Student: The target is a STAS/SEC14 domain-containing protein from Tamlana. Its sequence is: MIKALDLEIGTVKIYKSHLIVEINEGETITEVSNNILIDIADAYYPIKPFVYITNRVNSYAVNPEVYAKTSKIPNLAGFSVVSTSNLSINNAEVEKLFINKPFEIFTDLNEAIIWAENIVTKYNKII

The starting binder is a nanobody with this sequence: DVQLQASGGGSVQAGGSLRLSCVASQNISSLIFMGWYRQVPGSQRERVALISDDSTQIAGSVEGRFTISRDNAKNSIYLQMNNLKPEDSAVYYCRAAKRREYWGQGTQVTVSS

Predicted starting complex, target first:
């Protein structure tokens, strides 16, 4: 872990090739709050590919407009959702349709981390 | 809360230079990042530059002409703007992130042809 950031909306843990975001209970992710997360990613991964992992330990809402902007991040190699909630997993399956990047859903954070490492390795070989 | 005071705007001829300053009310090494953004009326705010402890970013549209820097002792960041063009005319805003984002009031930059 390179850095842990404590935001009003949740926590962000920065690793070499992935970041793990945990959003607080009852939040709504809007364009404004998503822009903070994008800017953090750009500050830590300005050139290198990375994977965005959202660890959904809490219930929160996402304004669907944010997914179009997420899909346009050049260095985003993949997006992953980690949840054990059937509702959250079902929501993630719908969200997957709007994100034009490699996207996977896991019930175990360690599996998502392993996937992230593989995706970044694959991304680097293509480029 | 973080309070931000931006200054250094003004009017210049094309090809000229300006240096913007932004003073933060807290130790800037405790912030996640600071940056400069600009906005033309009727448009969305555009990121110009970011600076953190670890790195800097400059937008492609101003790369080679603008430089961002920081002075921790003065709790300040700066935007050195060289070879200014009329399309650089905008209100420039300072931004900081800690637990949330904070914005300064902005400073007007006007570049005449």
């Amino acid at each position: 872990m390179i850095k842990a950031l404590d935001l009003e909306i949740g926590t962000v843990k920065i690793y070499k090739s992935h970041l793990i975001v945990e959003i607080n209970e009852g939040e709504t992710i809007t364009e404004v709050s998503n822009n903070i997360l994008i800017d953090i990613a750009d500050a830590y991964y300005p050139i290198k590919p990375f994977v965005y992992i959202t660890n959904r330990v809490n219930s929160y809402a996402v304004n669907p407009e944010v997914y179009a902007k997420t899909s346009k991040i050049p260095n985003l190699a993949g997006f992953s959702v980690v949840s054990t909630s059937n509702l959250s997993i079902n929501n993630a399956e719908v969200e997957k349709l709007f994100i034009n990047k490699p996207f996977e859903i896991f019930t175990d954070l360690n599996e998502a981390i392993i996937w992230a490492e593989n995706i970044v390795t694959k991304y680097n070989k293509i480029i | 809360d973080v309070q931000l005071q931006a200054s250094g705007g003004g009017s210049v001829q094309a090809g000229g230079s300006l240096r913007l300053s932004c003073v933060a009310s807290q130790n800037i090494s405790s912030l996640i990042f600071m940056g400069w953004y600009r906005q033309v009326p009727g448009s969305q705010r555009e990121r110009v530059a970011l600076i953190s402890d670890d790195s800097t970013q400059i937008a492609g549209s101003v790369e080679g002409r603008f430089t961002i820097s920081r002075d921790n002792a003065k709790n300040s960041i700066y935007l050195q703007m060289n070879n200014l063009k009329p399309e650089d005319s905008a209100v420039y805003y300072c931004r900081a992130a800690k637990r949330r984002e904070y914005w300064g009031q902005g400073t007007q930059v006007t570049v005449s042809s």

Where on the target does it sit?

Tutor: The site spans a strand and loop from L5 to E8, a helical face from V32 to Y44, and the loop residue P46. It mixes acidic side chains (D6, E8, D39, D42) with largely nonpolar ones (L5, L7, I36, I40, A43, Y44). Numbering runs sequentially along each chain, without an antibody scheme. Every structure and outcome we discuss is computed rather than measured.

Student: Let's call the best design so far the reference, and compare each variant with it. What does the binder mutation R100N do?

Tutor: R100, in CDR3, rests against target E8 and forms a salt bridge with it. The mutation is predicted to be damaging. No reliable pose emerges for the variant, but asparagine is short and neutral, so the starting design may depend on arginine's reach or charge.

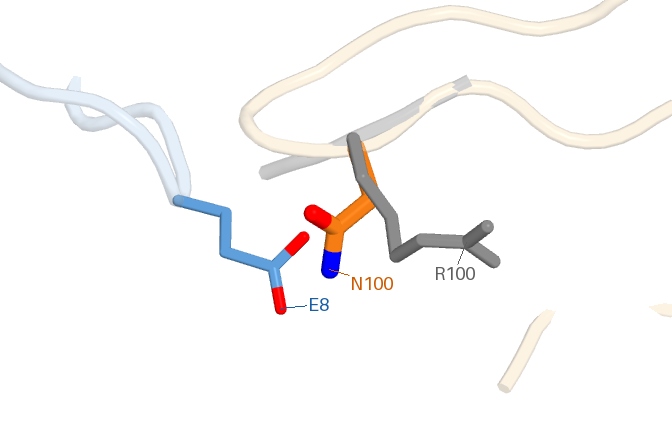
R100N near target E8, with the variant laid onto the reference pose; in close-ups the old side chain is gray, the new one orange and target residues blue. These views use one predicted model apiece and draw its polar contacts as dashes; the discussion ignores those that don't recur across predictions.

Student: What about E101M, next door?

Tutor: Binder E101 only grazes target V32 and I36. Methionine here is predicted to be damaging. The variant's placement is uncertain, and such faint original contacts do not explain the loss.

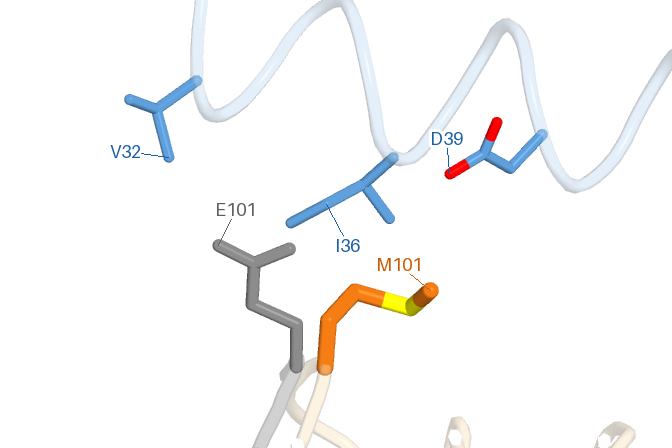
E101M with target V32, I36 and D39.

Student: And K98W, also in CDR3?

Tutor: K98 makes marginal contact with target D6 and L7. This change is predicted to be damaging, and there is no dependable pose to inspect. Losing a positive charge near an acidic site could matter, as could fitting a bulky ring into the loop.

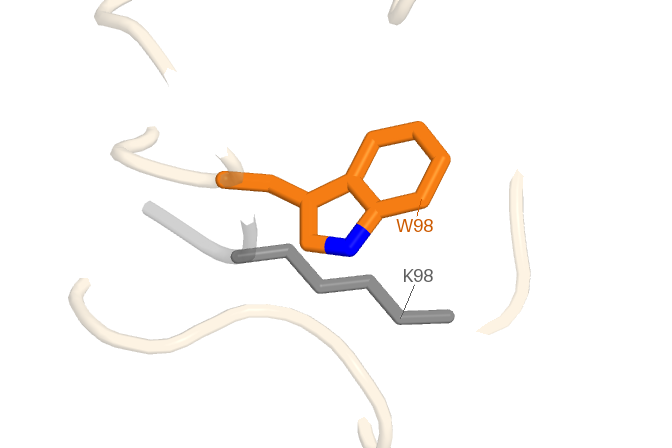
K98W, with no target residue close enough to be drawn.

Student: How does R99Q fare?

Tutor: Binder R99 lies along target D6, L7 and E8, with a salt bridge to D6 and a backbone-to-backbone hydrogen bond to E8. Glutamine is predicted to be damaging. Its contacts are unresolved, but a neutral amide cannot keep the salt bridge, which is a likely cost.

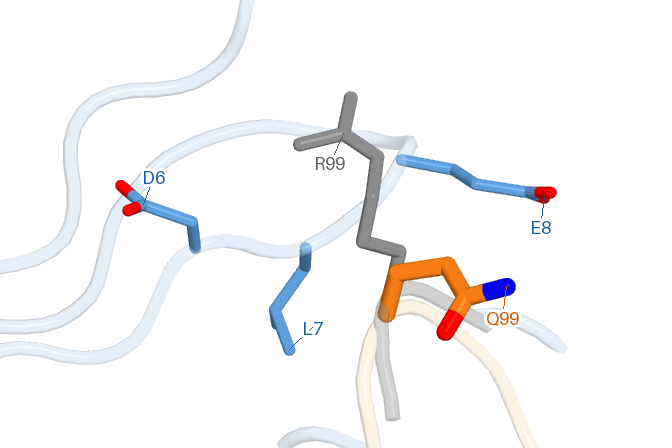
R99Q with target D6, L7 and E8.

Student: What happens in CDR2 with D53Q?

Tutor: D53 just brushes target K3. The mutation is predicted to be tolerated, with no real change, so the reference stays. The variant has no trustworthy pose, which limits interpretation, but that light contact seems to contribute little.

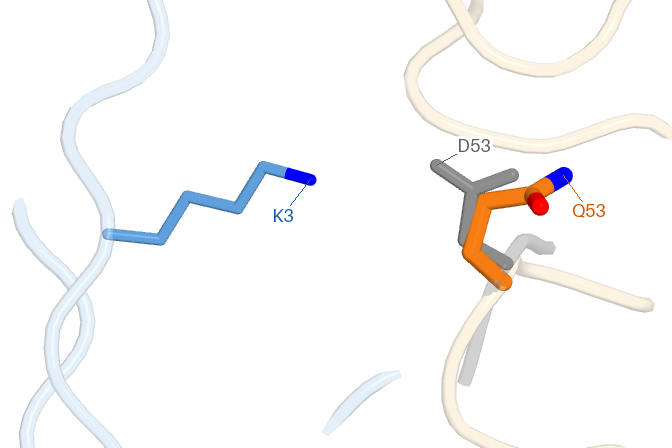
D53Q beside target K3.

Student: Back in CDR3, what does R99H do?

Tutor: It replaces the arginine that runs along the target strand and pairs with target D6. Histidine is predicted to be damaging. The pose is uncertain, though a shorter, mostly neutral side chain would plausibly struggle to maintain that pairing.

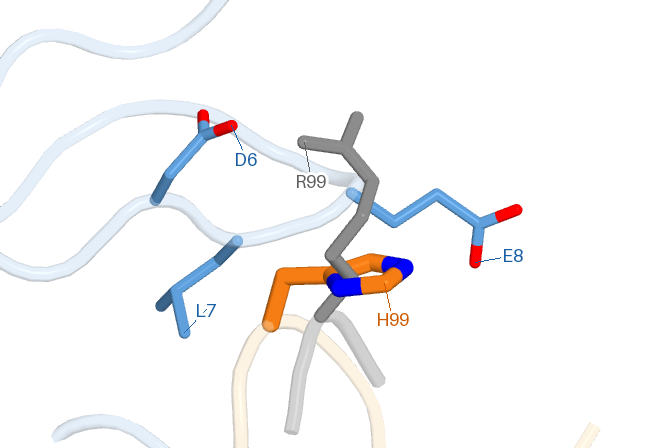
R99H laid onto the reference pose, with target D6, L7 and E8.

Student: And the same substitution one position along, R100H?

Tutor: Here the arginine's partner is target E8. This variant is predicted to be damaging and cannot be placed with confidence. As with asparagine, the starting design may miss the salt bridge.

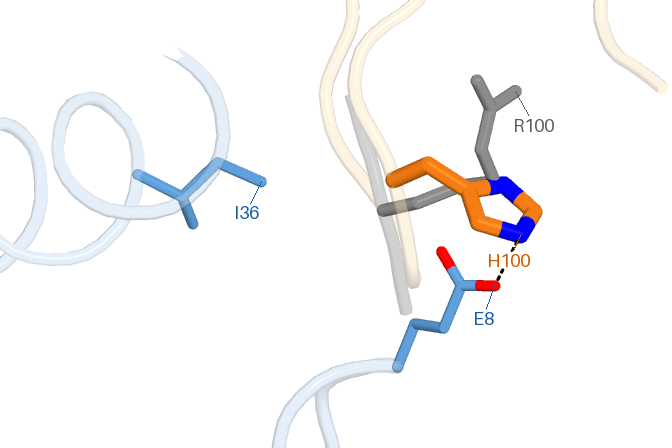
R100H with target E8 and I36.

Student: What about F33I, in CDR1?

Tutor: F33 sits against D39 and I40 on the target helix. Isoleucine is predicted to be damaging. Its contacts cannot be read reliably, but a smaller, branched side chain may fail to cover the surface that the flat ring does.

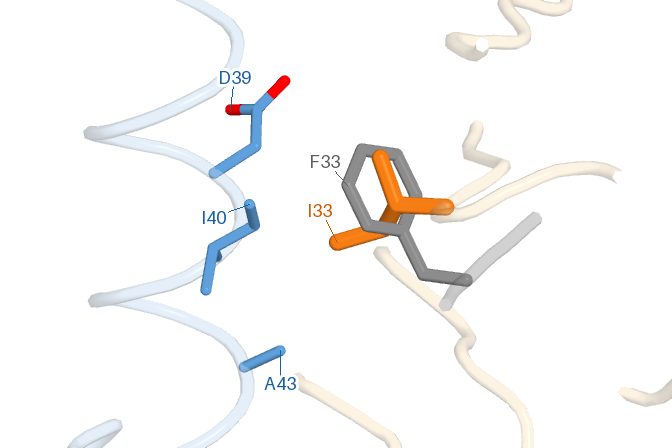
F33I with target D39, I40 and A43.

Student: How does E101Q compare with the reference?

Tutor: It turns the glutamate at the edge of target V32 and I36 into an amide of similar size. That is predicted to be damaging, again without a settled pose. Both glutamine and methionine remove the negative charge, so the charge may matter, although the contacts do not show why.

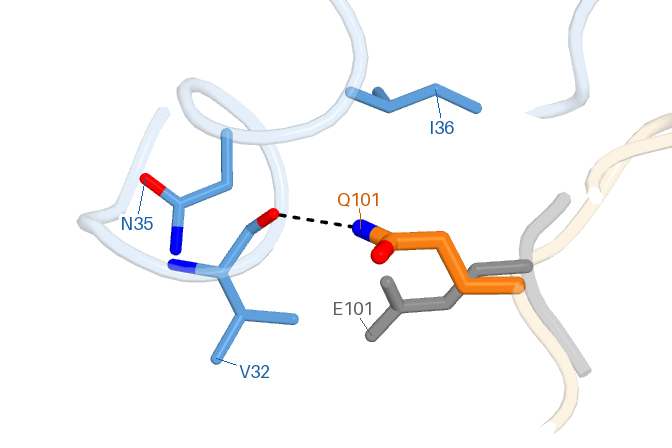
E101Q with target V32, N35 and I36.

Student: What does a hydrophobic residue do in R99L?

Tutor: R99 offers both packing along target D6 to E8 and a charge for D6. Leucine is predicted to be damaging, and its placement is unclear. Since amide, ring and aliphatic replacements all fall short, the position probably needs arginine's length and charge.

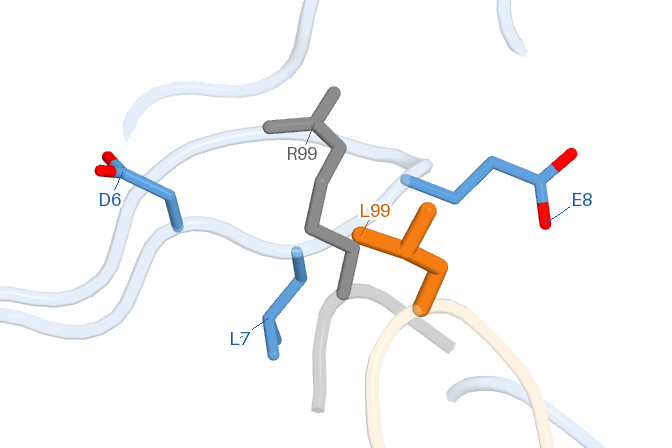
R99L with target D6, L7 and E8.

Student: And L50M, at the start of CDR2?

Tutor: L50 scarcely reaches target D39. Methionine is predicted to be strongly advantageous, and this variant becomes the reference. M50 packs against target D42 and A43. Elsewhere, binder I32 gains contact with target I40, while binder R47 stops packing against target D42. The longer, unbranched side chain probably fits the helix surface better and lets neighbouring residues settle.

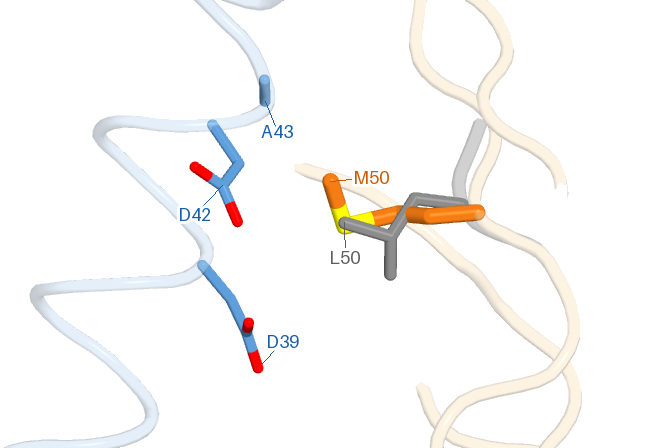
L50M with target D39, D42 and A43.

Student: With M50 carried forward, what does D54I do?

Tutor: D54, in CDR2, has only glancing contact with target Y44. The mutation is predicted to be advantageous and joins the reference. I54 now rests against Y44. A nonpolar side chain likely suits that aromatic ring better, and removing a negative charge near an acidic site may also help.

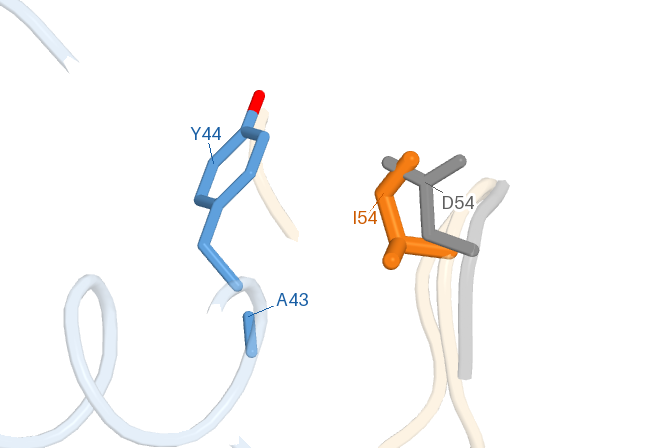
D54I with target A43 and Y44.

Student: What about the pair Q57K+A97V?

Tutor: In the current reference, Q57 in CDR2 hydrogen-bonds to the backbone of target D42, and A97 in CDR3 lightly touches target I36. Together the mutations are predicted to be advantageous, and both are kept. K57 packs against target D42, forms a salt bridge with it, and hydrogen-bonds to the backbone of target P46. V97 still only grazes I36. The new charge pair is a plausible explanation, but neither mutation appears alone, so the credit cannot be assigned.

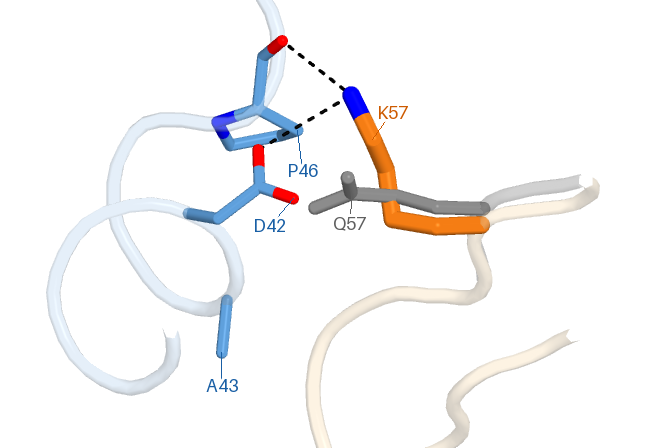
Q57K with target D42, A43 and P46.

Student: How does M50L+K57T fare?

Tutor: Binder M50 now covers target D39, D42 and A43, while K57 engages target D42 and P46. The pair is predicted to be damaging, so the reference stands. L50 contacts D39 and A43 but misses D42, and T57 makes a hydrogen bond to the D42 backbone with no salt bridge. Binder R47 regains packing on D42 and binder D53 pairs with target K3, apparently without compensating. Either mutation, or both, could be responsible.

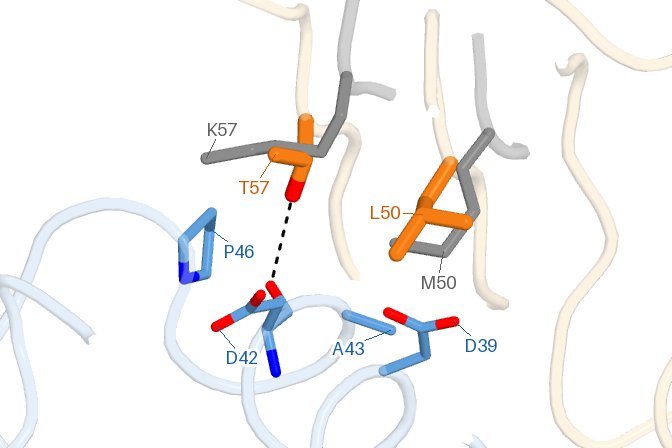
M50L+K57T with target D39, D42, A43 and P46.

Student: What does R95K do?

Tutor: R95, at the base of CDR3, forms a salt bridge with target D39. Lysine is predicted to be damaging. K95 retains the bridge, so the contacts leave this unexplained. Perhaps arginine's broad guanidinium group offers better hydrogen-bonding geometry.

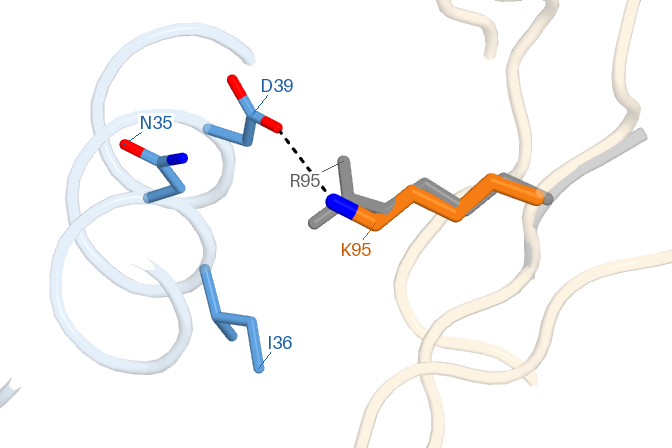
R95K with target N35, I36 and D39.

Student: And M50V?

Tutor: This replaces the methionine lying across target D39, D42 and A43. It is predicted to be strongly damaging. V50 hardly reaches A43 and loses the rest. Contacts do appear elsewhere, between binder F33 and target A43, binder D53 and target K3, and binder K57 and target P46. Still, valine is probably too short, which fits leucine also doing worse than methionine.

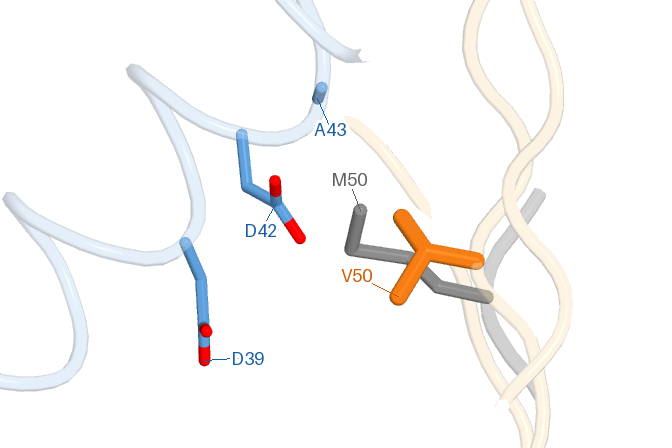
M50V with target D39, D42 and A43.

Student: What happens with the aromatic residues of K57W+V97F?

Tutor: K57 has its salt bridge to target D42 and its hydrogen bond to target P46, and V97 skims target I36. The combination is predicted to be strongly damaging. W57 lies against D42 and P46 without those polar bonds, and F97 presses on I36. Binder I32, F33 and R47 gain contacts along the helix, but binder Y37 loses its hydrogen bond to target D39, I32 leaves target I40, and binder R99 stops packing on target L7. The bulky rings may shift the whole interface, though their effects cannot be separated.

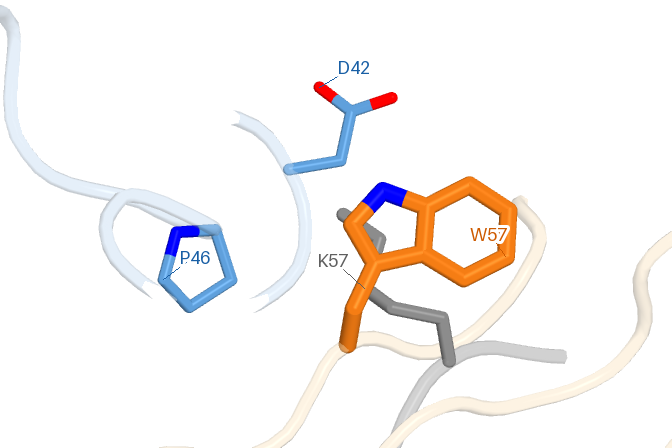
K57W with target D42 and P46.

Student: What about I54Y?

Tutor: I54 sits against target A43 and Y44 in the reference. Tyrosine is predicted to be tolerated, with no clear gain, so isoleucine stays. Y54 keeps the Y44 contact and trades A43 for target I2. This suggests that either an aliphatic or an aromatic surface can serve against Y44.

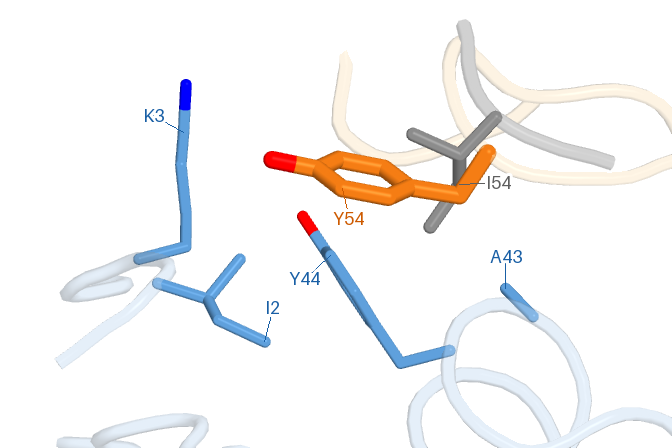
I54Y with target I2, K3, A43 and Y44.

Student: And R100T?

Tutor: R100 still lies against target E8 and forms a salt bridge with it. Threonine is predicted to be tolerated, about level with the reference, which keeps R100. T100 touches E8 without the bridge, and binder K57 gains packing on target P46. The charge therefore looks dispensable here. Asparagine and histidine appear only in the starting design, so the difference could reflect either threonine itself or better support from the rest of the interface.

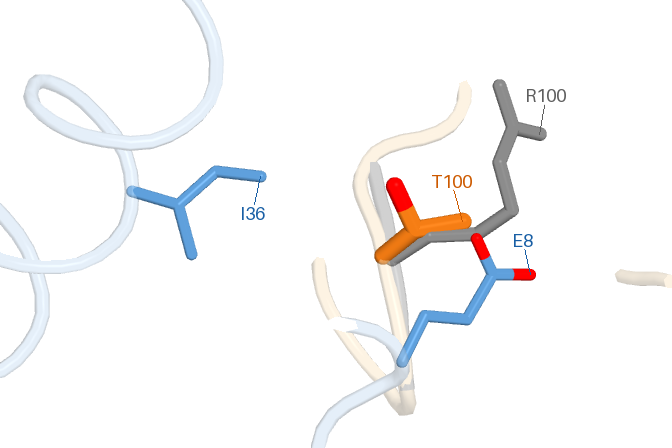
R100T with target E8 and I36.

Student: Which design comes out best overall?

Tutor: The one carrying L50M+D54I+Q57K+A97V. Relative to the start, that set is predicted to be strongly advantageous, and the interface is modelled with confidence. Its sequence is: DVQLQASGGGSVQAGGSLRLSCVASQNISSLIFMGWYRQVPGSQRERVAMISDISTKIAGSVEGRFTISRDNAKNSIYLQMNNLKPEDSAVYYCRAVKRREYWGQGTQVTVSS

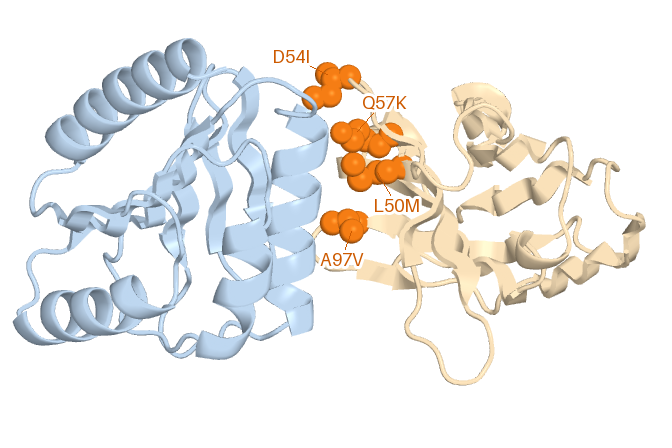
The whole final complex, with the target pale blue, the binder pale orange and side chains that differ from the start as orange spheres.

Student: So what does this target want from a binder?

Tutor: The predictions favor positive side chains facing its acidic ones: binder R95 at target D39, K57 at target D42, framework R47 at both, and R99 at target D6. Binder Y37 adds a hydrogen bond to target D39, and S55 another to the backbone of target A43, although Y37, R47 and S55 are never varied.

They also favor well-fitted nonpolar packing. Long, flexible methionine at binder position 50 is the clearest preference, alongside F33 against target D39 and I40, I32 against target L5 and I40, and isoleucine or tyrosine at position 54 against target Y44.

In the binder, the predictions argue against branched residues at 50, isoleucine at 33, lysine at 95, and large aromatics at 57 and 97 together. Judging by the starting design, they also favor keeping K98, R99 and E101. Position 53 accepts glutamine, and position 100 accepts threonine in the improved design, but neither brings a predicted gain.